Mutations in a minibinder directed at a PepSY domain-containing protein

The target was a PepSY domain-containing protein from Pseudomonadota. Its site combined an exposed strand edge with neighbouring helices, where hydrophobic side chains lay among charged, mostly acidic ones.

Target sequence: MSARLGYIPRVTLPRFLLLTGLLLLPLAPAQADRDDWRRLGCRNEQDCARQALERGEIRPLEDVLAVARRAVPGDIVGVELDRDDGRWVYEIKVLTAGGKRREIEIEATTLRILEID

Starting sequence of the 75-residue binder: ERKFKSKEDFARAFLEDLEREEGVDASKFLPAFLKGSDGEEGFLAFPSSSASPEERAKAWRLADEYERLLPNLPQ

Folding the sequences together gives this model.
């Protein structure tokens, strides 16, 4: 009669440590091809952003600033505009009175805050 | 060749030139840097709703000139 019936094989170092190797999957480029803005009827990224502003897809400046200042009081020292997954996203950089640099990500169409860093 | 200390300095210089050279109230614009999907950078003056079509045209013409200066930013 073997004493092996009480064994718990699942605690004997799972052979699934191979899964750690799968976390090294190459970062596939999630970027659209180099002519994504041309499919939107634009010449380049700058032209796309200007057209989006003119179409009202990007909310007025005063609305964006009001959201940013309410979220993080301070001086806006940098603004970046990104196109991410078919959305326009503001990255607003703020220098607080305490000298800290904060960043706010705002969806430009809805003014929803996506992240505060 | 004009040099800038930072993106902040670049944006400030743009707003100062907009007022000085074009006579446009700079508080009506928010300078923004565009990040392209291929890593190419651009520059745009984001207008307030109070900016007239003429003021927008002046700001965007100046922003086009400033966009050509982006390689002069330090890394």

All structures and binding effects described here were computed, and none was measured. In the starting model, the binder's first strand paired through the backbone of Phe33 with target Val79 and Leu81, while its second strand and second helix lay against the target helices. Each variant was built on, and compared with, the best design so far, termed the template. Residues belong to the binder unless assigned to the target.

1. Alanine in place of Lys7, with arginine in place of Trp60, was predicted to disfavor binding strongly. Lys7, in the first helix, had formed a salt bridge with target Glu80, and Trp60, in the second, had rested against target Arg50 and Glu54. The variant could not be placed reliably on the target. Loss of either contact, or repulsion between the new arginine and target Arg50, may have been responsible.

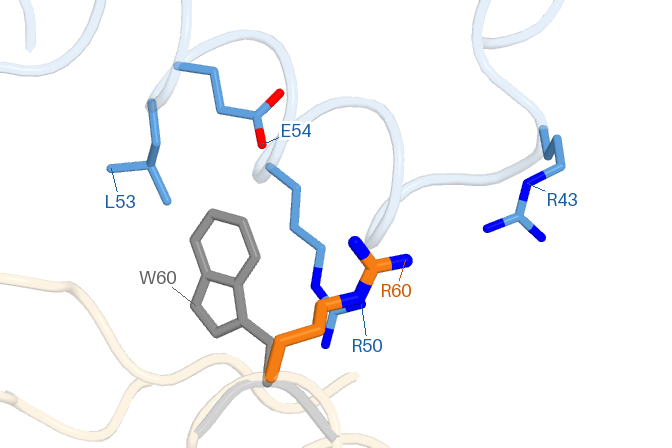
Arginine in place of Trp60, overlaid on the template pose near target Arg50 and Glu54, with the old side chain gray, the new one orange and target residues blue. Only one of the repeated predictions is pictured each time, with dashes for its possible hydrogen bonds; the discussion ignores those that don't recur across predictions.

2. Tryptophan in place of both Glu8 and Asp64 was expected to leave the binder less able to bind. Glu8, in the first helix, had contacted target Val77 and paired with target Arg101. Asp64, in the second, had a hydrogen bond to target Gln46 and a salt bridge to target Arg50. Tryptophan could preserve neither charge pair, a plausible cost, although no dependable complex emerged.

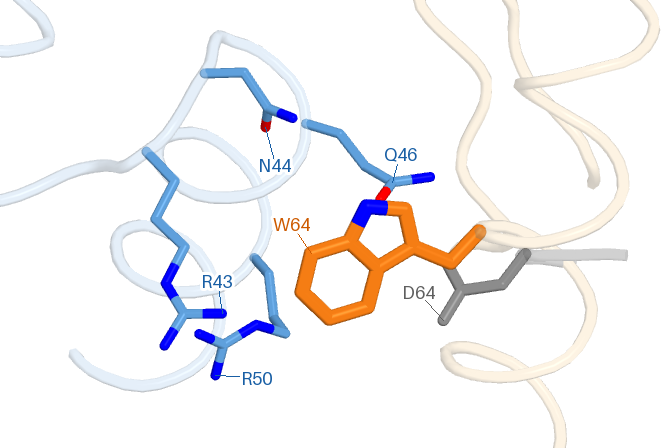
Tryptophan in place of Asp64, near target Gln46 and Arg50.

3. For tyrosine in place of Phe29 and isoleucine in place of Asp38, the computed result was a large loss in binding. Phe29, in the first strand, had only grazed target Leu61, and the loop residue Asp38 had no persistent partner. The variant's placement was uncertain, and these sparse contacts did not explain the loss.

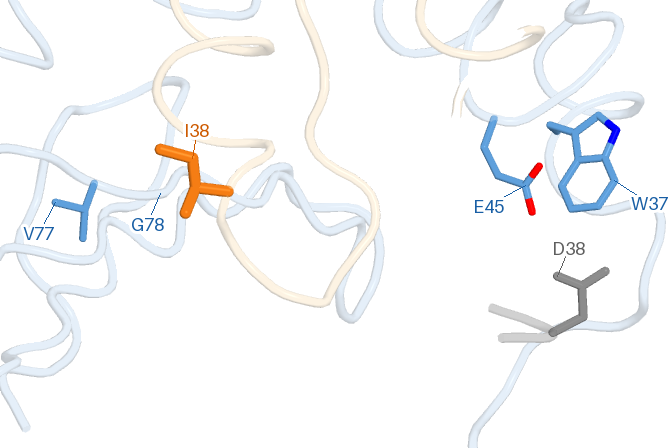
Isoleucine in place of Asp38, overlaid on the template pose near target Trp37 and Glu45.

4. With tyrosine in place of both Gly42 and Ser49, the binder was predicted to bind better. In the second strand, Tyr42 reached target Asn44, Glu45 and Gln46, where glycine had made no lasting contact. In the following loop, Tyr49 kept the backbone hydrogen bond to target Glu62, lay against target Pro60, Glu62 and Asp63, and hydrogen-bonded to the last of these. Ser48 took over the side-chain bond to target Glu62, while Phe46 lost contact with target Leu53. Either ring may have helped by covering more surface. This variant became the template.

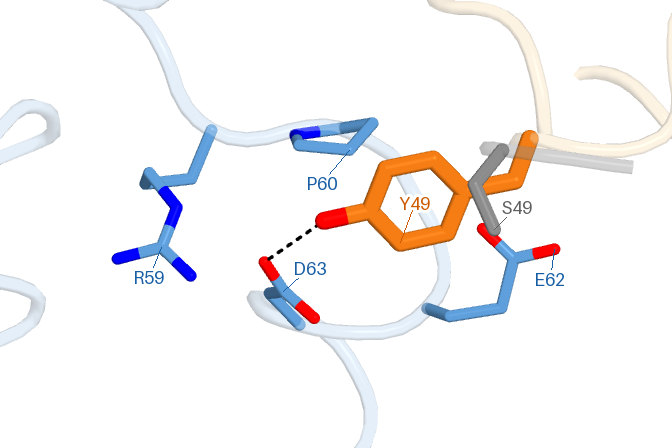
Tyrosine in place of Ser49, near target Pro60, Glu62 and Asp63.

5. Proline in place of Ser37, with leucine in place of Glu41, disfavored binding in the prediction. Loop position 37 exchanged contact with target Asp33 for contact with target Trp37, while position 41, in the second strand, had no stable partner before or after. A stiffer loop or an exposed leucine could have been costly.

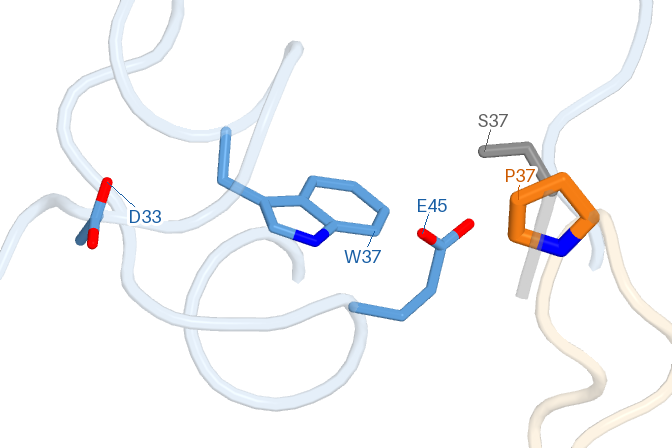
Proline in place of Ser37, near target Asp33, Trp37 and Glu45.

6. Tyrosine in place of Phe29 and leucine in place of Ala32 were expected to leave the binder far less able to bind. Ala32 had sat against target Val79 where the strands paired, and leucine may have crowded this junction, though no trustworthy pose was available to show it. Tyr29 had now appeared in two large losses, so its added hydroxyl was also suspect.

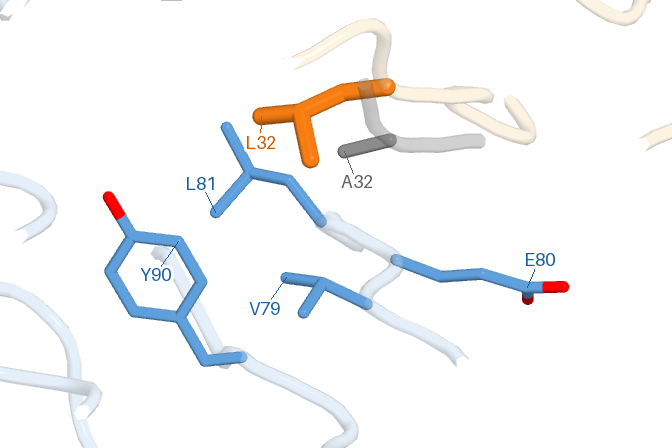
Leucine in place of Ala32, near target Val79, Leu81 and Tyr90.

7. Binding was computed for serine in place of Tyr49 and glutamate in place of Pro71, and the result was a loss relative to the template. Ser49 bonded to target Glu62 but gave up the ring's contacts with target Pro60 and Asp63, and Ser48 lost its hydrogen bond. Position 71, in the second helix, stayed out of the interface. This suggested that Tyr49 was useful, although an indirect effect of Glu71 was not excluded.

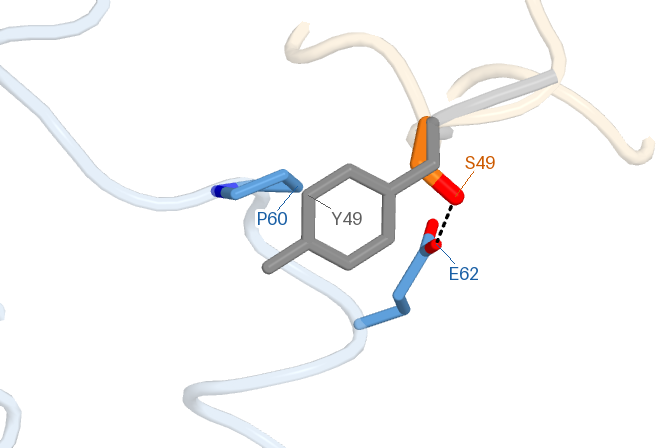
Serine in place of Tyr49, near target Pro60 and Glu62, with the template overlaid on the new pose.

8. With alanine in place of Lys28 and histidine in place of Ser48, predicted binding was much worse. Both sites lay in loops, where Lys28 had merely brushed target Leu61 and Ser48 had hydrogen-bonded to target Glu62. The variant had no well-defined binding mode. Replacing the small hydroxyl side chain with a ring seemed the likelier cause.

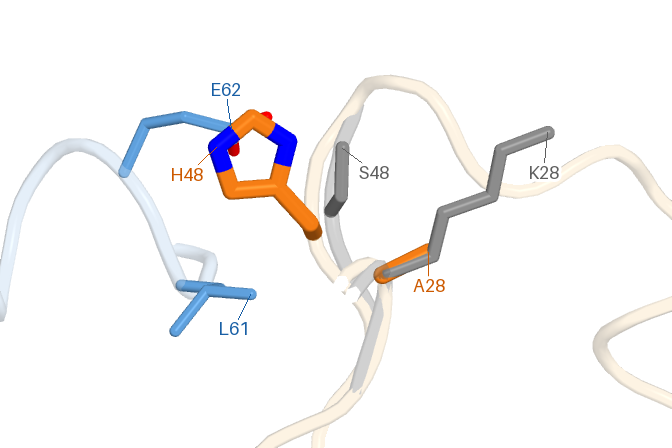
Histidine in place of Ser48 and alanine in place of Lys28, overlaid on the template pose near target Leu61 and Glu62.

9. Tyrosine in place of Asp38, with tryptophan in place of Tyr49, had a roughly neutral influence on modelled binding. Trp49 held none of the tyrosine's contacts, and Tyr38 only skimmed target Asp33, Trp37 and Glu45. The binder shifted, losing the salt bridge from Lys7 to target Glu80 and the packing of Leu30 and Ala32 against target Val79. New contacts of Leu34, Lys35 and Ser37 with target Val79, Glu80 and Arg83, respectively, may have compensated. The template was retained.

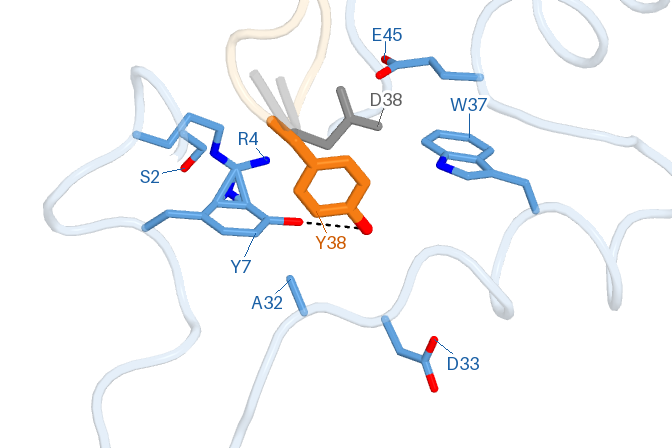
Tyrosine in place of Asp38, near target Asp33, Trp37 and Glu45, with the template overlaid on the new pose.

10. Tryptophan in place of Glu8 and asparagine in place of Ser37 were predicted to leave the binder much less able to bind. In the template, Glu8 paired with target Arg101 and Ser37 touched target Asp33. As in variant 2, a binder carrying Trp8 could not be positioned with confidence, which pointed to the bulky indole without clearing Asn37.

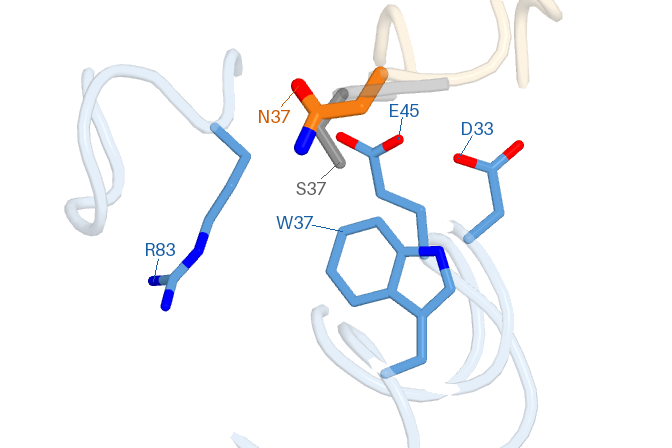
Asparagine in place of Ser37, near target Asp33, Trp37, Glu45 and Arg83.

11. For valine in place of Phe46 and histidine in place of Glu67, the computed result was a large gain in binding. In the second strand, Phe46 had contacted target Leu81 and Tyr90; Val46 instead met target Pro60 and Tyr90, and nearby Leu44 settled against target Ala49. In the second helix, His67 scarcely reached target Gln46, and the hydrogen bonds to that residue from positions 64 and 67 disappeared. The smaller, strand-favoring valine may have allowed a closer fit, but the mutations were not tested separately. Both entered the template.

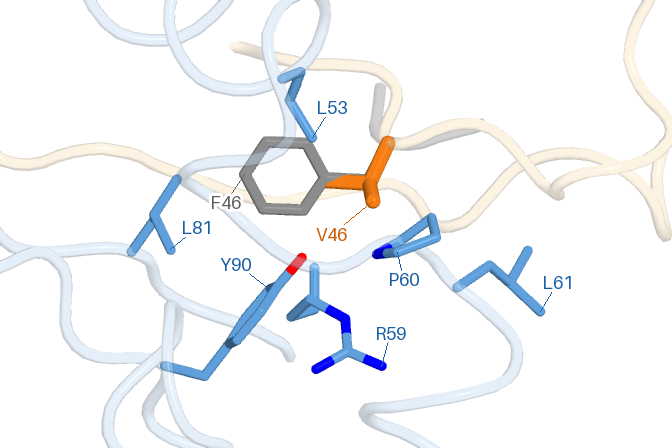
Valine in place of Phe46, near target Pro60, Leu81 and Tyr90.

12. With methionine in place of Lys28 and tyrosine in place of Ser37, predicted binding was about the same. Met28 remained marginal to target Leu61. Tyr37 kept a backbone hydrogen bond to target Glu45 but traded serine's side-chain bond for packing and a hydrogen bond with target Asp36. Tyr49 gained a bond to target Arg59, while Arg56 lost its salt bridge to target Glu54. These exchanges apparently balanced, and neither mutation was kept.

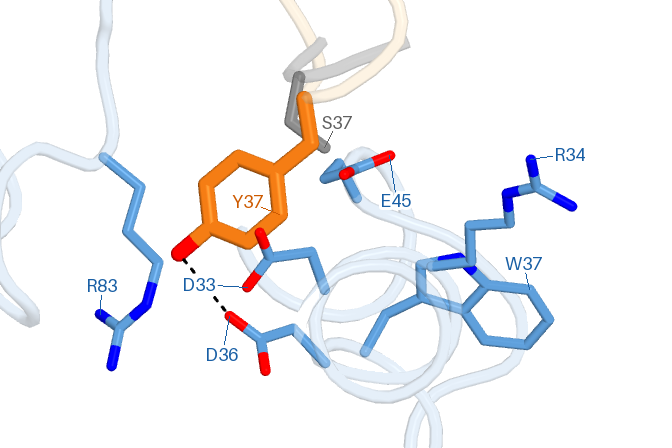
Tyrosine in place of Ser37, near target Asp36 and Glu45.

13. Valine in place of Pro31, with phenylalanine in place of Leu34, had little influence on computed binding. In the first strand, Val31 stayed at the fringe of target Val79. Phe34 retained leucine's contacts with target Glu45 and Leu81 and added target Ala49 and Trp88. Packing elsewhere was both gained and lost, with Val46 leaving target Tyr90, so the larger ring seemed tolerated without net benefit. The template was unchanged.

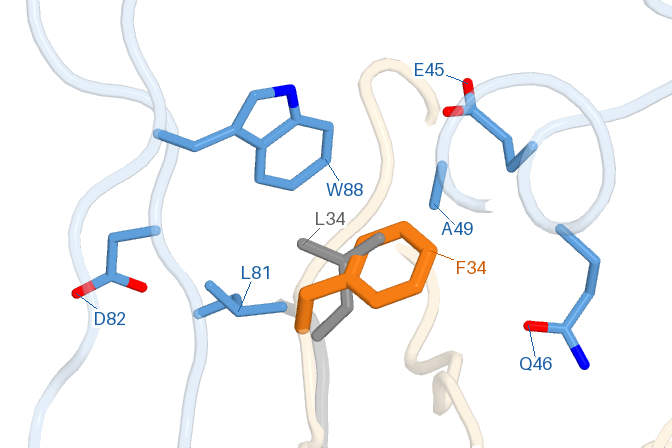
Phenylalanine in place of Leu34, near target Glu45, Ala49, Leu81 and Trp88.

14. Glutamate in place of Ser27 and threonine in place of Ser48 were expected to leave the binder far less able to bind. Loop position 27 remained peripheral to target Leu61. Thr48 pressed against target Leu61 and Glu62 but, despite its hydroxyl, lacked serine's hydrogen bond. The binder moved, separating Leu44 from target Ala49 and Val46 from target Pro60. Even one extra methyl group may have been too much at position 48.

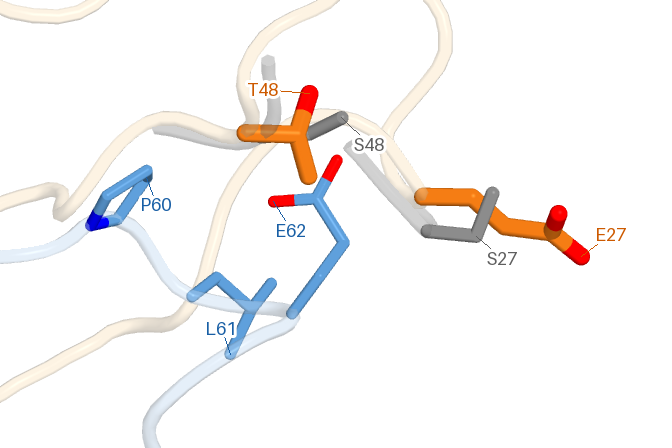
Threonine in place of Ser48 and glutamate in place of Ser27, near target Pro60, Leu61 and Glu62.

15. Binding was modelled for phenylalanine in place of Glu8 and methionine in place of Pro47, and the result was near parity with the template. Phe8 preserved the contact with target Val77, suggesting that a charge was dispensable there. Met47, in the second strand, kept proline's packing against target Leu53 and its backbone hydrogen bond with target Leu61. Val46 also reached target Leu53, but little else changed, and the mutations were not carried forward.

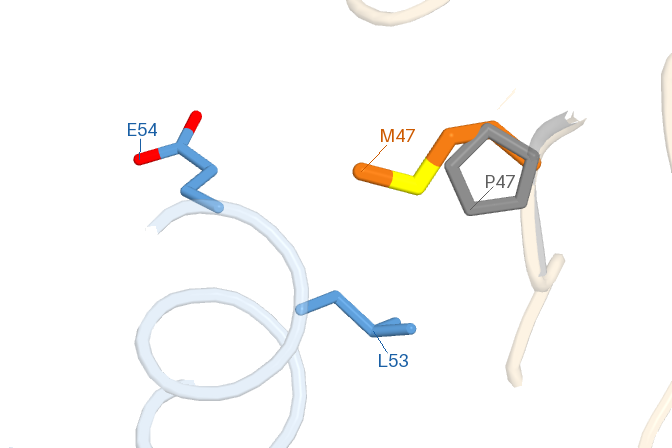
Methionine in place of Pro47, near target Leu53 and Glu54.

16. With valine in place of Ser48 and aspartate in place of Ala63, the binder was predicted to bind much worse. Val48 lay against target Leu61 and Glu62 with no hydroxyl to offer the carboxylate. Lys7 lost its pairing with target Glu80, and Leu44 parted from target Ala49. A new salt bridge from Asp63, in the second helix, to target Arg50 evidently did not offset these losses.

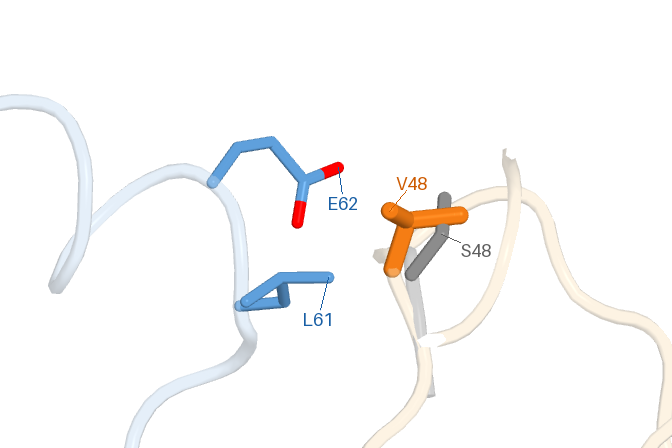
Valine in place of Ser48, near target Leu61 and Glu62, with the template overlaid on the new pose.

17. Lysine in place of both Gly36 and Ser48 strongly disfavored predicted binding. Lys48 contacted target Leu61 and Glu62 without serine's hydrogen bond. Lys36, in the first strand, leaned on target Glu45, which lost its hydrogen bonds with Ser37, while Leu34 gained some packing. Neither lysine formed a salt bridge, so complementary charge appeared a poor substitute for the displaced bonds.

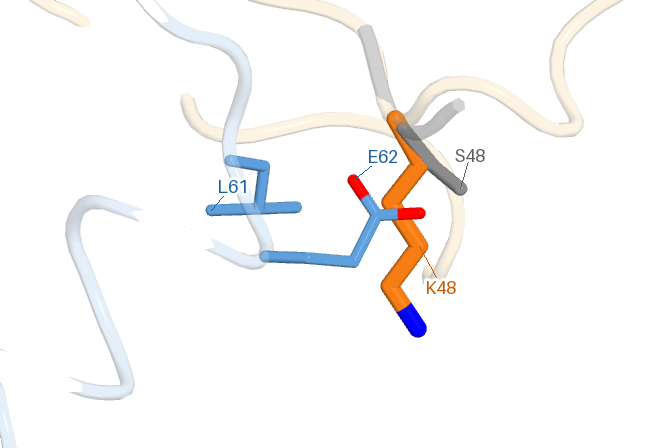
Lysine in place of Ser48, near target Leu61 and Glu62.

The best design was variant 11, which carried tyrosine in place of Gly42 and Ser49, valine in place of Phe46 and histidine in place of Glu67. It was predicted to bind far better than the starting binder, and its interface was modelled with confidence.

Final sequence: ERKFKSKEDFARAFLEDLEREEGVDASKFLPAFLKGSDGEEYFLAVPSYSASPEERAKAWRLADEYHRLLPNLPQ

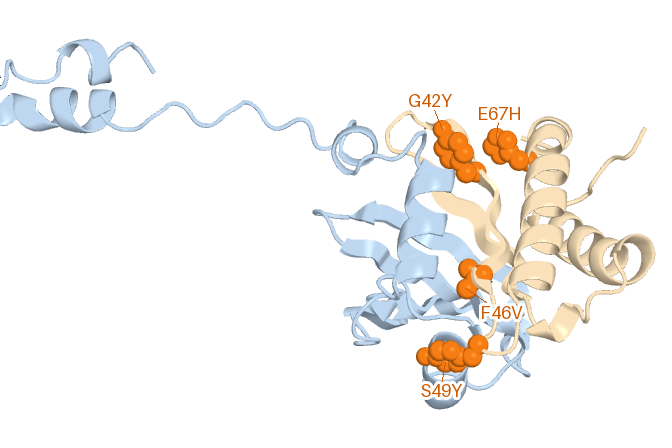
The whole final complex, with the target pale blue, the binder pale orange and side chains that differ from the start as orange spheres.

Overall, the predictions favored a binder that paired its backbone at Phe33 with target Val79 and Leu81, flanked by hydrophobic side chains at positions 30, 32 and 34. Nonpolar residues at 44, 46 and 47 covered target Ala49, Leu53, Pro60 and Tyr90. Around them, Lys7 paired with target Glu80, and Trp60 and Asp64 engaged target Arg50. The gains came with tyrosines at 42 and 49, facing target Gln46 and the target surface from Pro60 to Asp63, and with a compact valine at 46 alongside His67.

Because mutations always came in pairs, each single-position preference remained an inference. The most consistent was for serine at 48, hydrogen-bonded to target Glu62: histidine, threonine, valine and lysine all accompanied large predicted losses. The predictions also argued against tryptophan at 8 and tyrosine at 29 and, more tentatively, against enlarging Ala32 or replacing Lys7, Trp60 or Asp64. Larger hydrophobic residues at 34 and 47 were tolerated but brought no predicted gain.